# Refining a minibinder against a tetratricopeptide repeat protein

The target is a tetratricopeptide repeat protein from Hortaea werneckii.

Target sequence: MPSFLNPHPFRTSTTPKKSPPQQPPKLSSAHIDLWEHAALLYHHFEWHSAIETFQHLFHTLPTSSAEARTRCLLNAGIIQARLGDYALAAQTLEDAARTDAD

Starting binder sequence: SLYEEIDKKFDKFYEQKAAKGKVTKKSKRLHKLIKRILKAAKEAAAGADGKDNPFDEDYFKELERELAEIDALDD

All structures and binding outcomes here are computed predictions, with no experimental measurements behind them.

## Step 1: K20R

If K20R were made, binding would probably be unchanged, according to the prediction. Binder Lys20, in helix 1, has no lasting contact with the target, and arginine, which keeps the positive charge, finds none either. The starting sequence remains the best design so far.

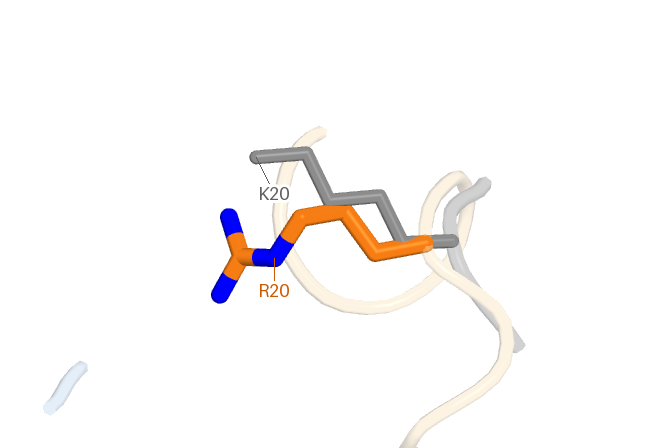
K20R, with the old binder laid onto the new pose, the old side chain gray and the new one orange; target residues, blue in close-ups, are too distant to be drawn here. Throughout, dashed lines are the polar contacts of just the one model drawn; the text counts only contacts that most of the models share.

## Step 2: K26R

If K26R is made, predicted binding is likely to be comparable. Binder Lys26, in helix 2, only grazes target Gln22 and Glu67. Arginine forms a hydrogen bond to the Gln22 backbone and a salt bridge with Glu67, but these may do little more than replace interactions with water. The mutation is not kept.

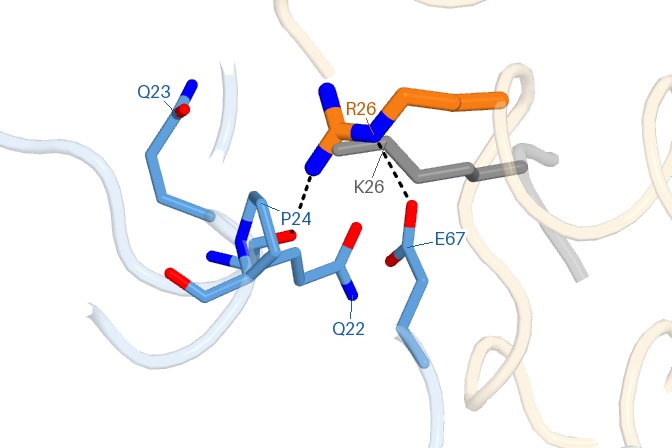
K26R beside target Gln22, Gln23, Pro24 and Glu67.

## Step 3: L38W and E57K

Introducing L38W and E57K is expected to leave binding about where it was. In binder helix 2, Trp38 covers target Ala90, Leu93 and Glu94 as leucine does, adding a hydrogen bond to the Ala90 backbone. In helix 3, reversing the charge of binder Glu57 removes its salt bridge with target Arg82. Target Glu94 also switches partners, from binder Lys42 to Lys9. Gains and losses may cancel, and neither mutation is retained.

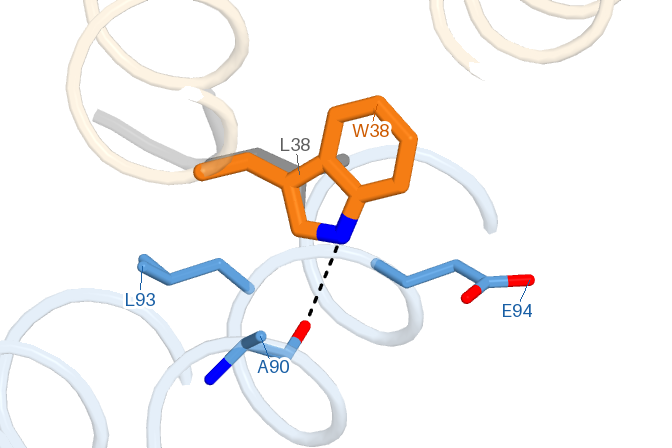
L38W with target Ala90, Leu93 and Glu94.

## Step 4: K26D

For the binder carrying K26D, modelled association is disfavored relative to the best design so far. Binder Asp26 loses the lysine's faint contact with target Gln22 and Glu67, and the binder settles in a different position. Since lysine and arginine both serve here, a plausible cause is the negative charge placed near Glu67. Lys26 stays.

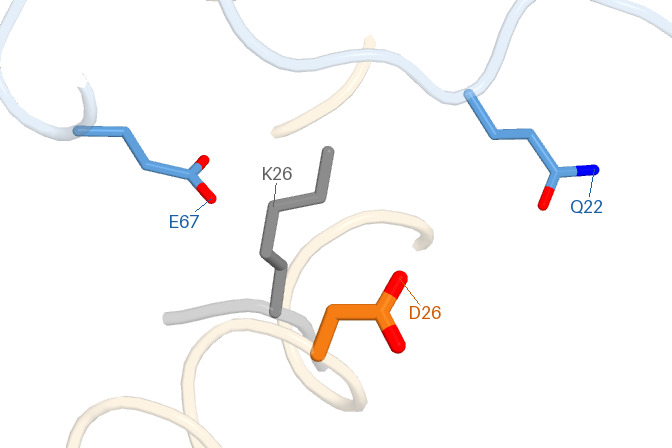
K26D with target Gln22 and Glu67.

## Step 5: L30E

Put simply, L30E is predicted to make the binder stick about as well as before. Binder Leu30, in helix 2, rests against target Arg71. Glutamate forms a salt bridge with that arginine and touches target Leu74, but also approaches the negative charge of target Asp100. Attraction and repulsion may offset each other, and the mutation is set aside.

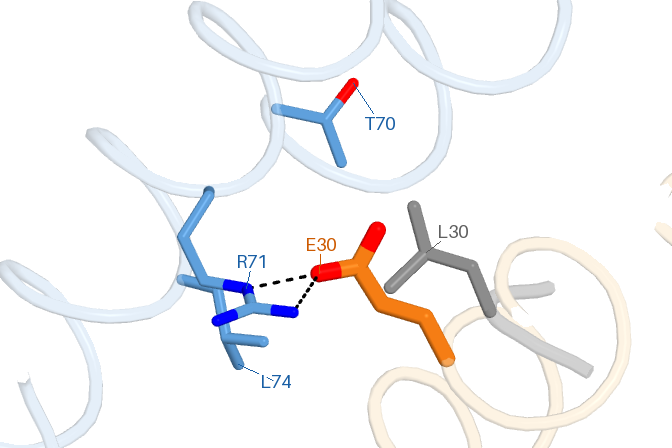
L30E near target Thr70, Arg71 and Leu74.

## Step 6: Y14K and A41L

If Y14K and A41L were made, computed binding would probably improve. Binder Ala41, in helix 2, meets target Ala89 and Ala90. Leucine keeps those contacts and extends to target Tyr86 and Leu93. In binder helix 1, Tyr14 only brushes target Asp100, and Lys14 has no steady partner. Elsewhere, binder Glu64 gains a hydrogen bond to target Tyr42.

Fuller occupation of a hydrophobic pocket is a reasonable explanation, although this step cannot separate the two mutations. Both are carried forward in the new best design so far.

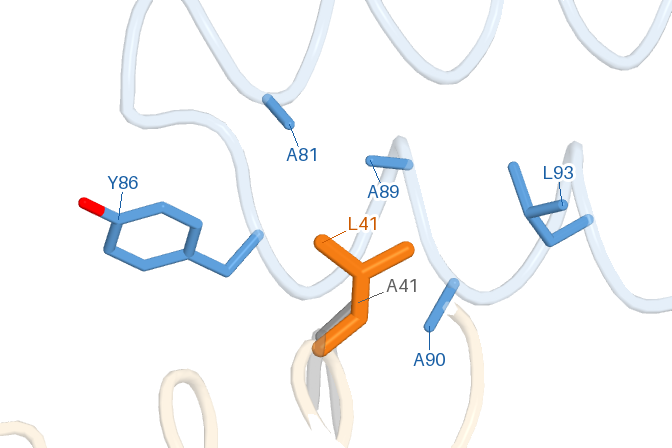
A41L among target Ala81, Tyr86, Ala89, Ala90 and Leu93.

## Step 7: F13L and A45P

If F13L and A45P are made, binding is expected to be poorer. Binder position 13, in helix 1, makes only marginal contact with target Ala101 with either side chain. Binder Ala45, in helix 2, lies against target Tyr86 and Ala87, and proline loses those contacts. Proline lacks the backbone hydrogen that helical bonding requires and may distort this turn, though F13L could also contribute. Both are discarded.

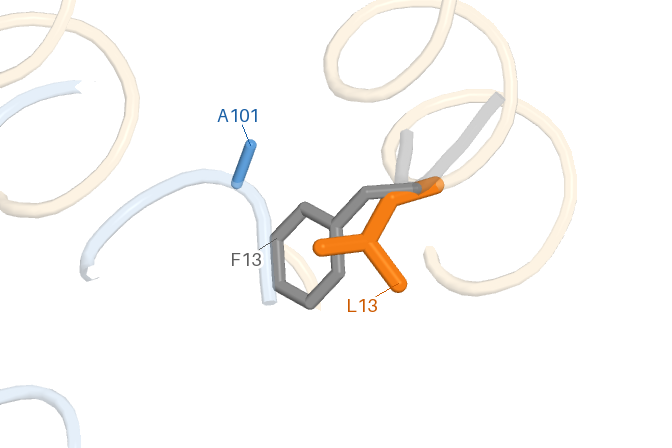
F13L near target Ala101, with the old binder laid onto the new pose.

## Step 8: E57Q and D71I

Introducing E57Q and D71I is predicted to lower binding. Each removes a salt bridge from binder helix 3. Gln57 holds target Arg82 by a hydrogen bond alone, while Ile71 trades the charge pairing with target Arg71 for nonpolar contact with that residue and target Pro9. The target's arginines seem to prefer acidic partners, but the loss cannot be divided between the mutations. Neither is kept.

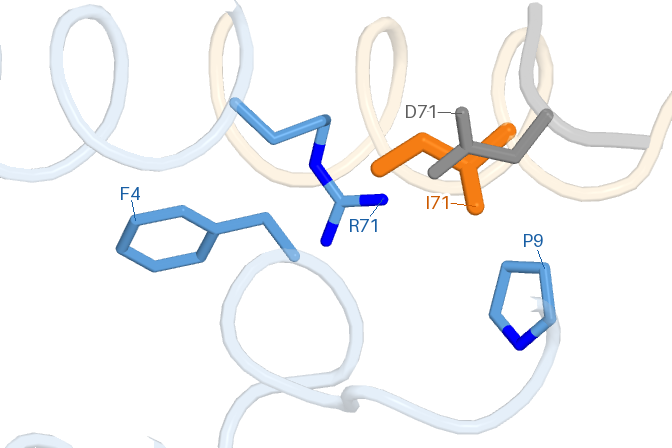
D71I with target Phe4, Pro9 and Arg71, the old binder superimposed on the new pose.

## Step 9: I34V

For the binder carrying I34V, computed association is less favorable than for the best design so far. Binder Ile34, in helix 2, spans target Leu74, Leu93 and Ala97. Valine, shorter by one carbon, reaches only Leu74 and probably leaves part of this hydrophobic surface unfilled. The mutation is dropped.

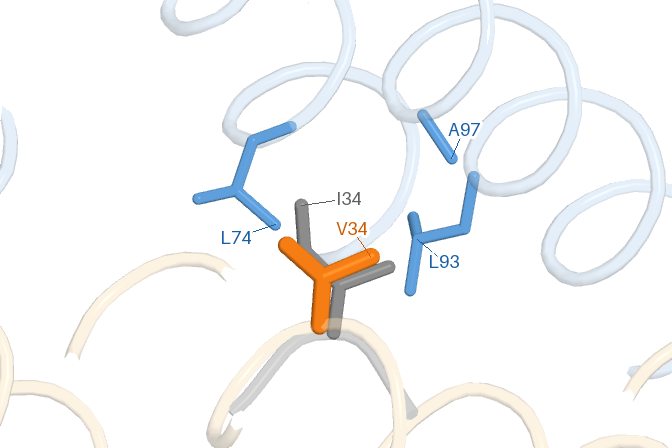
I34V with target Leu74, Leu93 and Ala97, the old binder laid onto the new pose.

## Step 10: I34M

Put simply, I34M is expected to make the binder stick more tightly. Binder Met34 retains the contacts with target Leu74, Leu93 and Ala97 and reaches on to Thr70, Ala96 and Asp100. Binder Ile37 also regains contact with target Leu93.

Valine, isoleucine and methionine thus rank in order of reach, which suggests that this site rewards a long, flexible hydrophobic chain. Met34 joins the best design so far.

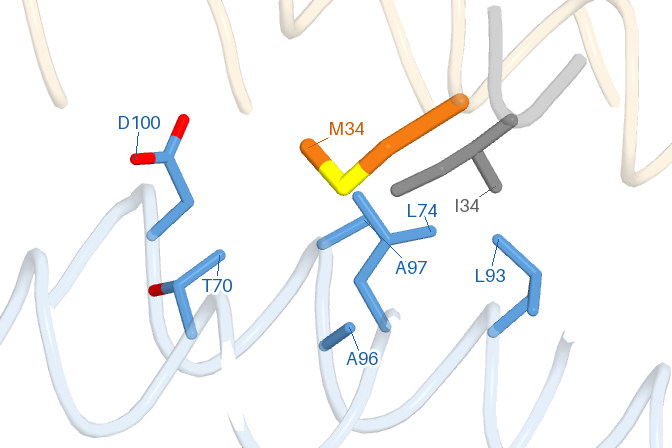
I34M among target Thr70, Leu74, Leu93, Ala96, Ala97 and Asp100, the old binder overlaid on the new pose.

## Step 11: L41Q

If L41Q were made, predicted binding would probably be severely compromised. Binder Leu41 nestles among target Tyr86, Ala89, Ala90 and Leu93. With glutamine the binder cannot be placed reliably, so its contacts are unknown. A likely cause is the cost of burying a polar amide among largely nonpolar side chains. Leu41 stays.

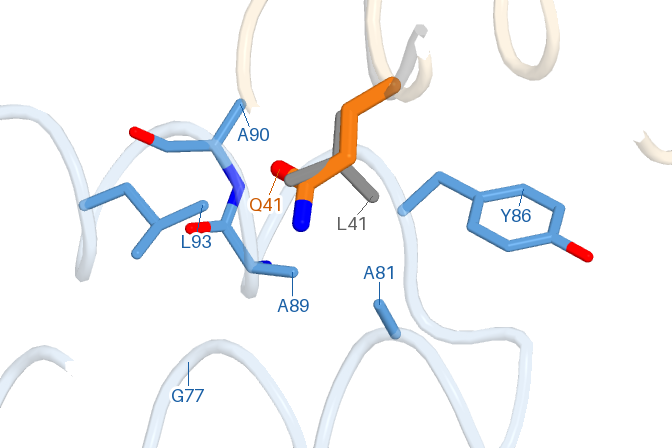
L41Q with target Gly77, Ala81, Tyr86, Ala89, Ala90 and Leu93.

## Step 12: L41A and D74P

If L41A and D74P are made, modelled binding is likely to be poorer. Binder Ala41 touches only target Ala90, giving up Tyr86, Ala89 and Leu93, and binder Glu64 loses a salt bridge with target Arg82. Position 74, in the binder's terminal loop, has no stable target contact before or after. The emptied pocket is the likelier cause, although an effect of proline is not excluded. Neither mutation is retained.

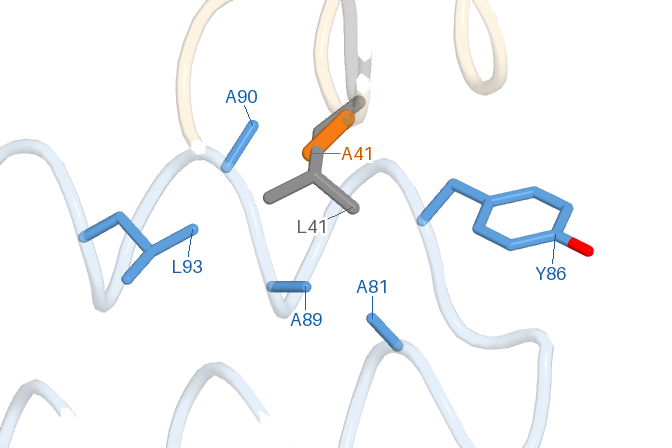
L41A with target Ala81, Tyr86, Ala89, Ala90 and Leu93.

## Step 13: F10L

Introducing F10L is expected to weaken binding. The ring of binder Phe10, in helix 1, leans on target Ala97, whereas leucine makes no lasting contact. Binder Met34 also loses touch with target Asp100. Hydrophobic character alone appears insufficient here without the ring's size and reach, and Phe10 is kept.

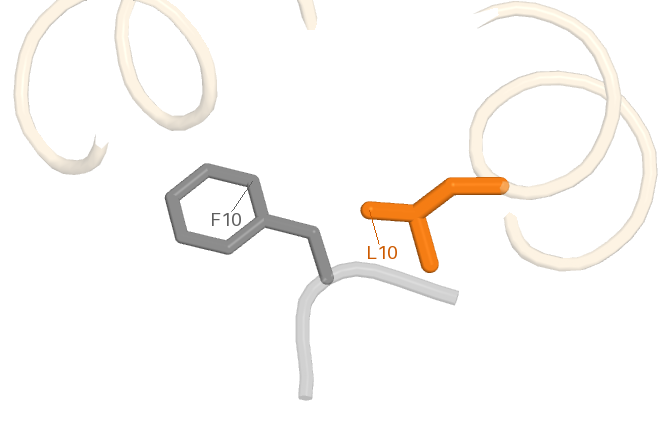
F10L, with the old binder laid onto the new pose and no target residue close enough to be drawn.

## Step 14: L41A and D75Q

For the binder carrying L41A and D75Q, predicted association is disfavored relative to the best design so far. Binder Ala41 again reaches only target Ala90, and the binder's last residue has no steady partner as aspartate or glutamine. L41A has now fared worse alongside two different tail mutations, strengthening the inference that the pocket needs filling. The pair is discarded.

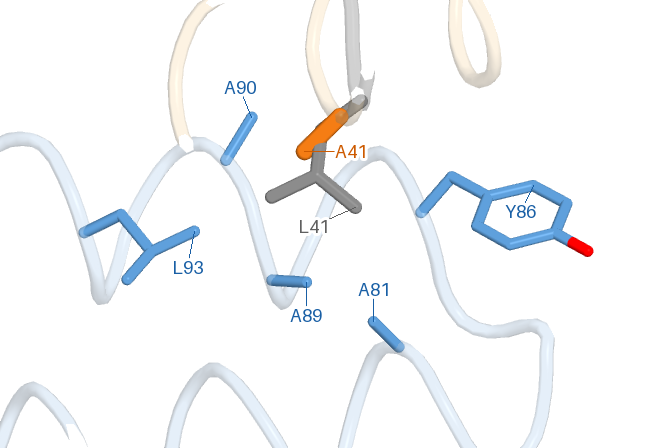
L41A surrounded by target Ala81, Tyr86, Ala89, Ala90 and Leu93.

## Step 15: E57D

Put simply, E57D leaves the modelled binder sticking much as before. Binder Asp57 is shorter than glutamate but preserves the salt bridge with target Arg82, so this pairing seems to tolerate either length of acid. With no gain, Glu57 stays.

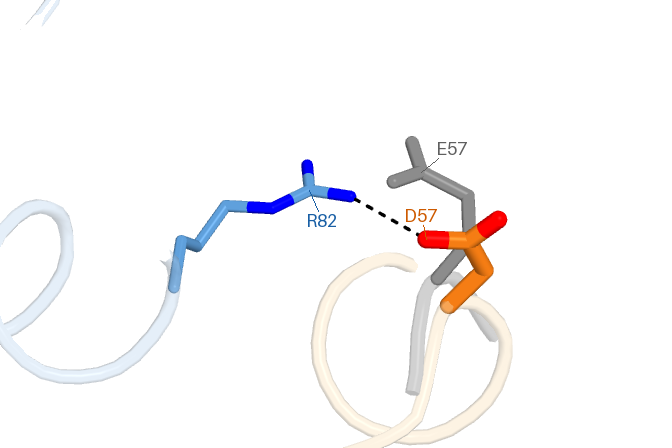
E57D beside target Arg82.

## Step 16: L30R

If L30R were made, binding would be expected to improve. Binder Leu30 lies against target Arg71, while Arg30 instead runs along target Glu67 and Asp100 and forms salt bridges with both. Glutamate in step 5 gained an opposite charge at the price of approaching a like one; arginine probably does better because it turns Asp100 into a partner and also reaches Glu67. Arg30 enters the best design so far.

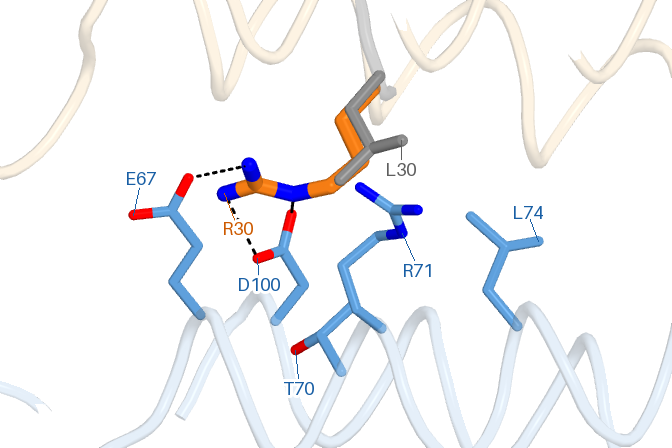
L30R among target Glu67, Thr70, Arg71, Leu74 and Asp100.

## Step 17: S27H and E57Q

If S27H and E57Q are made, computed binding is likely to be far poorer. Binder Ser27, in helix 2, scarcely meets target Asp100, while histidine presses against it and hydrogen-bonds to its side chain and backbone. Binder Gln57 again reduces the salt bridge with target Arg82 to a hydrogen bond.

Contacts along binder helix 1 also change. Leu2 and Ile6 gain some, but Lys9 loses its salt bridge with target Glu94, and binder Phe10 and Phe13 leave target Ala97. The bulkier histidine may displace this helix, compounding the lost charge, though neither mutation is tested alone. Both are dropped.

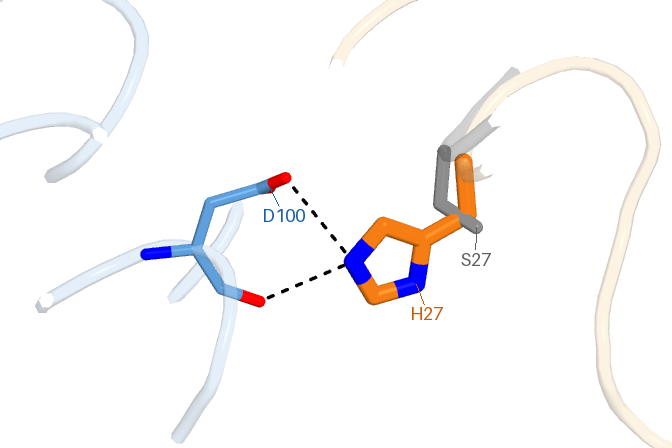
S27H beside target Asp100.

## Step 18: L41R

Introducing L41R is predicted to lower binding sharply. As with glutamine, no dependable arrangement of the complex emerges. The pocket that target Tyr86, Ala89, Ala90 and Leu93 form around binder Leu41 presumably cannot accommodate a long, charged side chain. Leucine is retained.

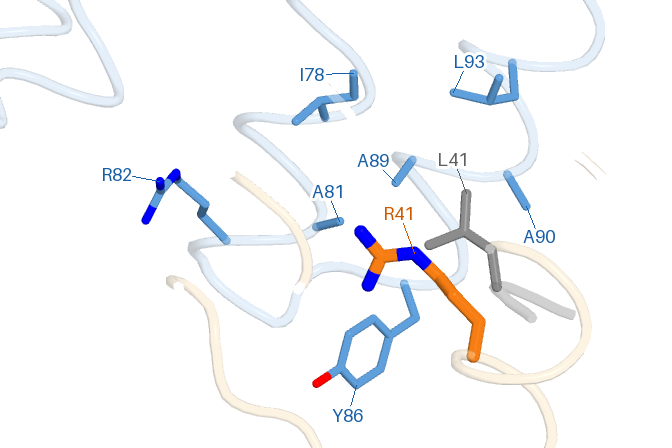
L41R laid onto the earlier design's pose, with target Ile78, Ala81, Arg82, Tyr86, Ala89, Ala90 and Leu93.

## Step 19: L41M

For the binder carrying L41M, modelled association is on par with the best design so far. Binder Met41 keeps contact with target Ala89, Ala90 and Leu93, though not Tyr86, and binder Ile37 slips off target Leu93. A hydrophobic chain of similar volume appears to be an adequate substitute, but it brings no advantage and Leu41 stays.

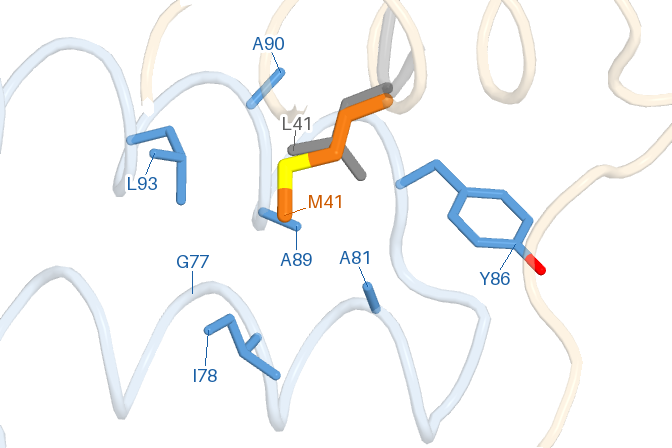
L41M among target Gly77, Ile78, Ala81, Tyr86, Ala89, Ala90 and Leu93.

## The final design

The best design overall comes from step 16 and carries Y14K, L30R, I34M and A41L. It is predicted to bind far better than the starting binder, and its interface is modelled with confidence.

Final binder sequence: SLYEEIDKKFDKFKEQKAAKGKVTKKSKRRHKLMKRILKALKEAAAGADGKDNPFDEDYFKELERELAEIDALDD

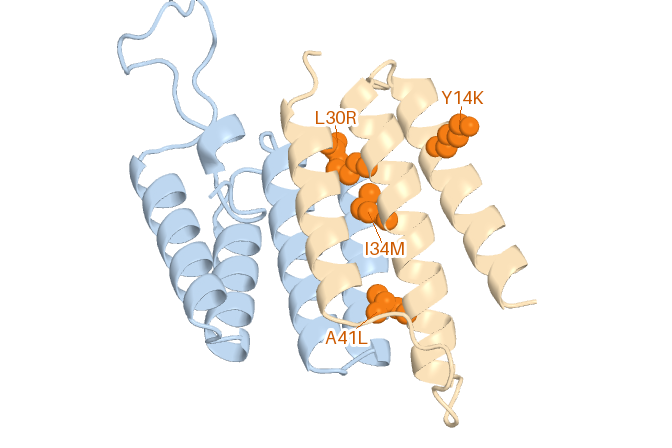
The whole final complex, with the target pale blue, the binder pale orange and the side chains that differ from the start as orange spheres.

## What this target wants from a binder

The predictions favor a well-filled hydrophobic center on binder helix 2. Position 41 suits leucine or methionine against target Ala89, Ala90 and Leu93, and binder position 34 does best with methionine stretching across target Leu74, Leu93 and Ala97. In helix 1, binder Phe10 is preferred to leucine. Binder Phe55, Phe60 and Leu63 cover the surface around target Ile78, Ala81 and Tyr86, though no mutation tests them.

Around this center, the predictions favor complementary charges. Binder Arg30 pairs with target Glu67 and Asp100, and acids at binder positions 57 and 71 face target Arg82 and Arg71, although the case for these acids rests on paired mutations.

The changes to avoid are, above all, polar or charged residues at binder position 41, followed by smaller side chains at 10, 34 or 41 and aspartate at 26. Proline at 45 and histidine at 27 are suspect, but neither is isolated. Extra polar contacts at the rim do not by themselves ensure better predicted binding.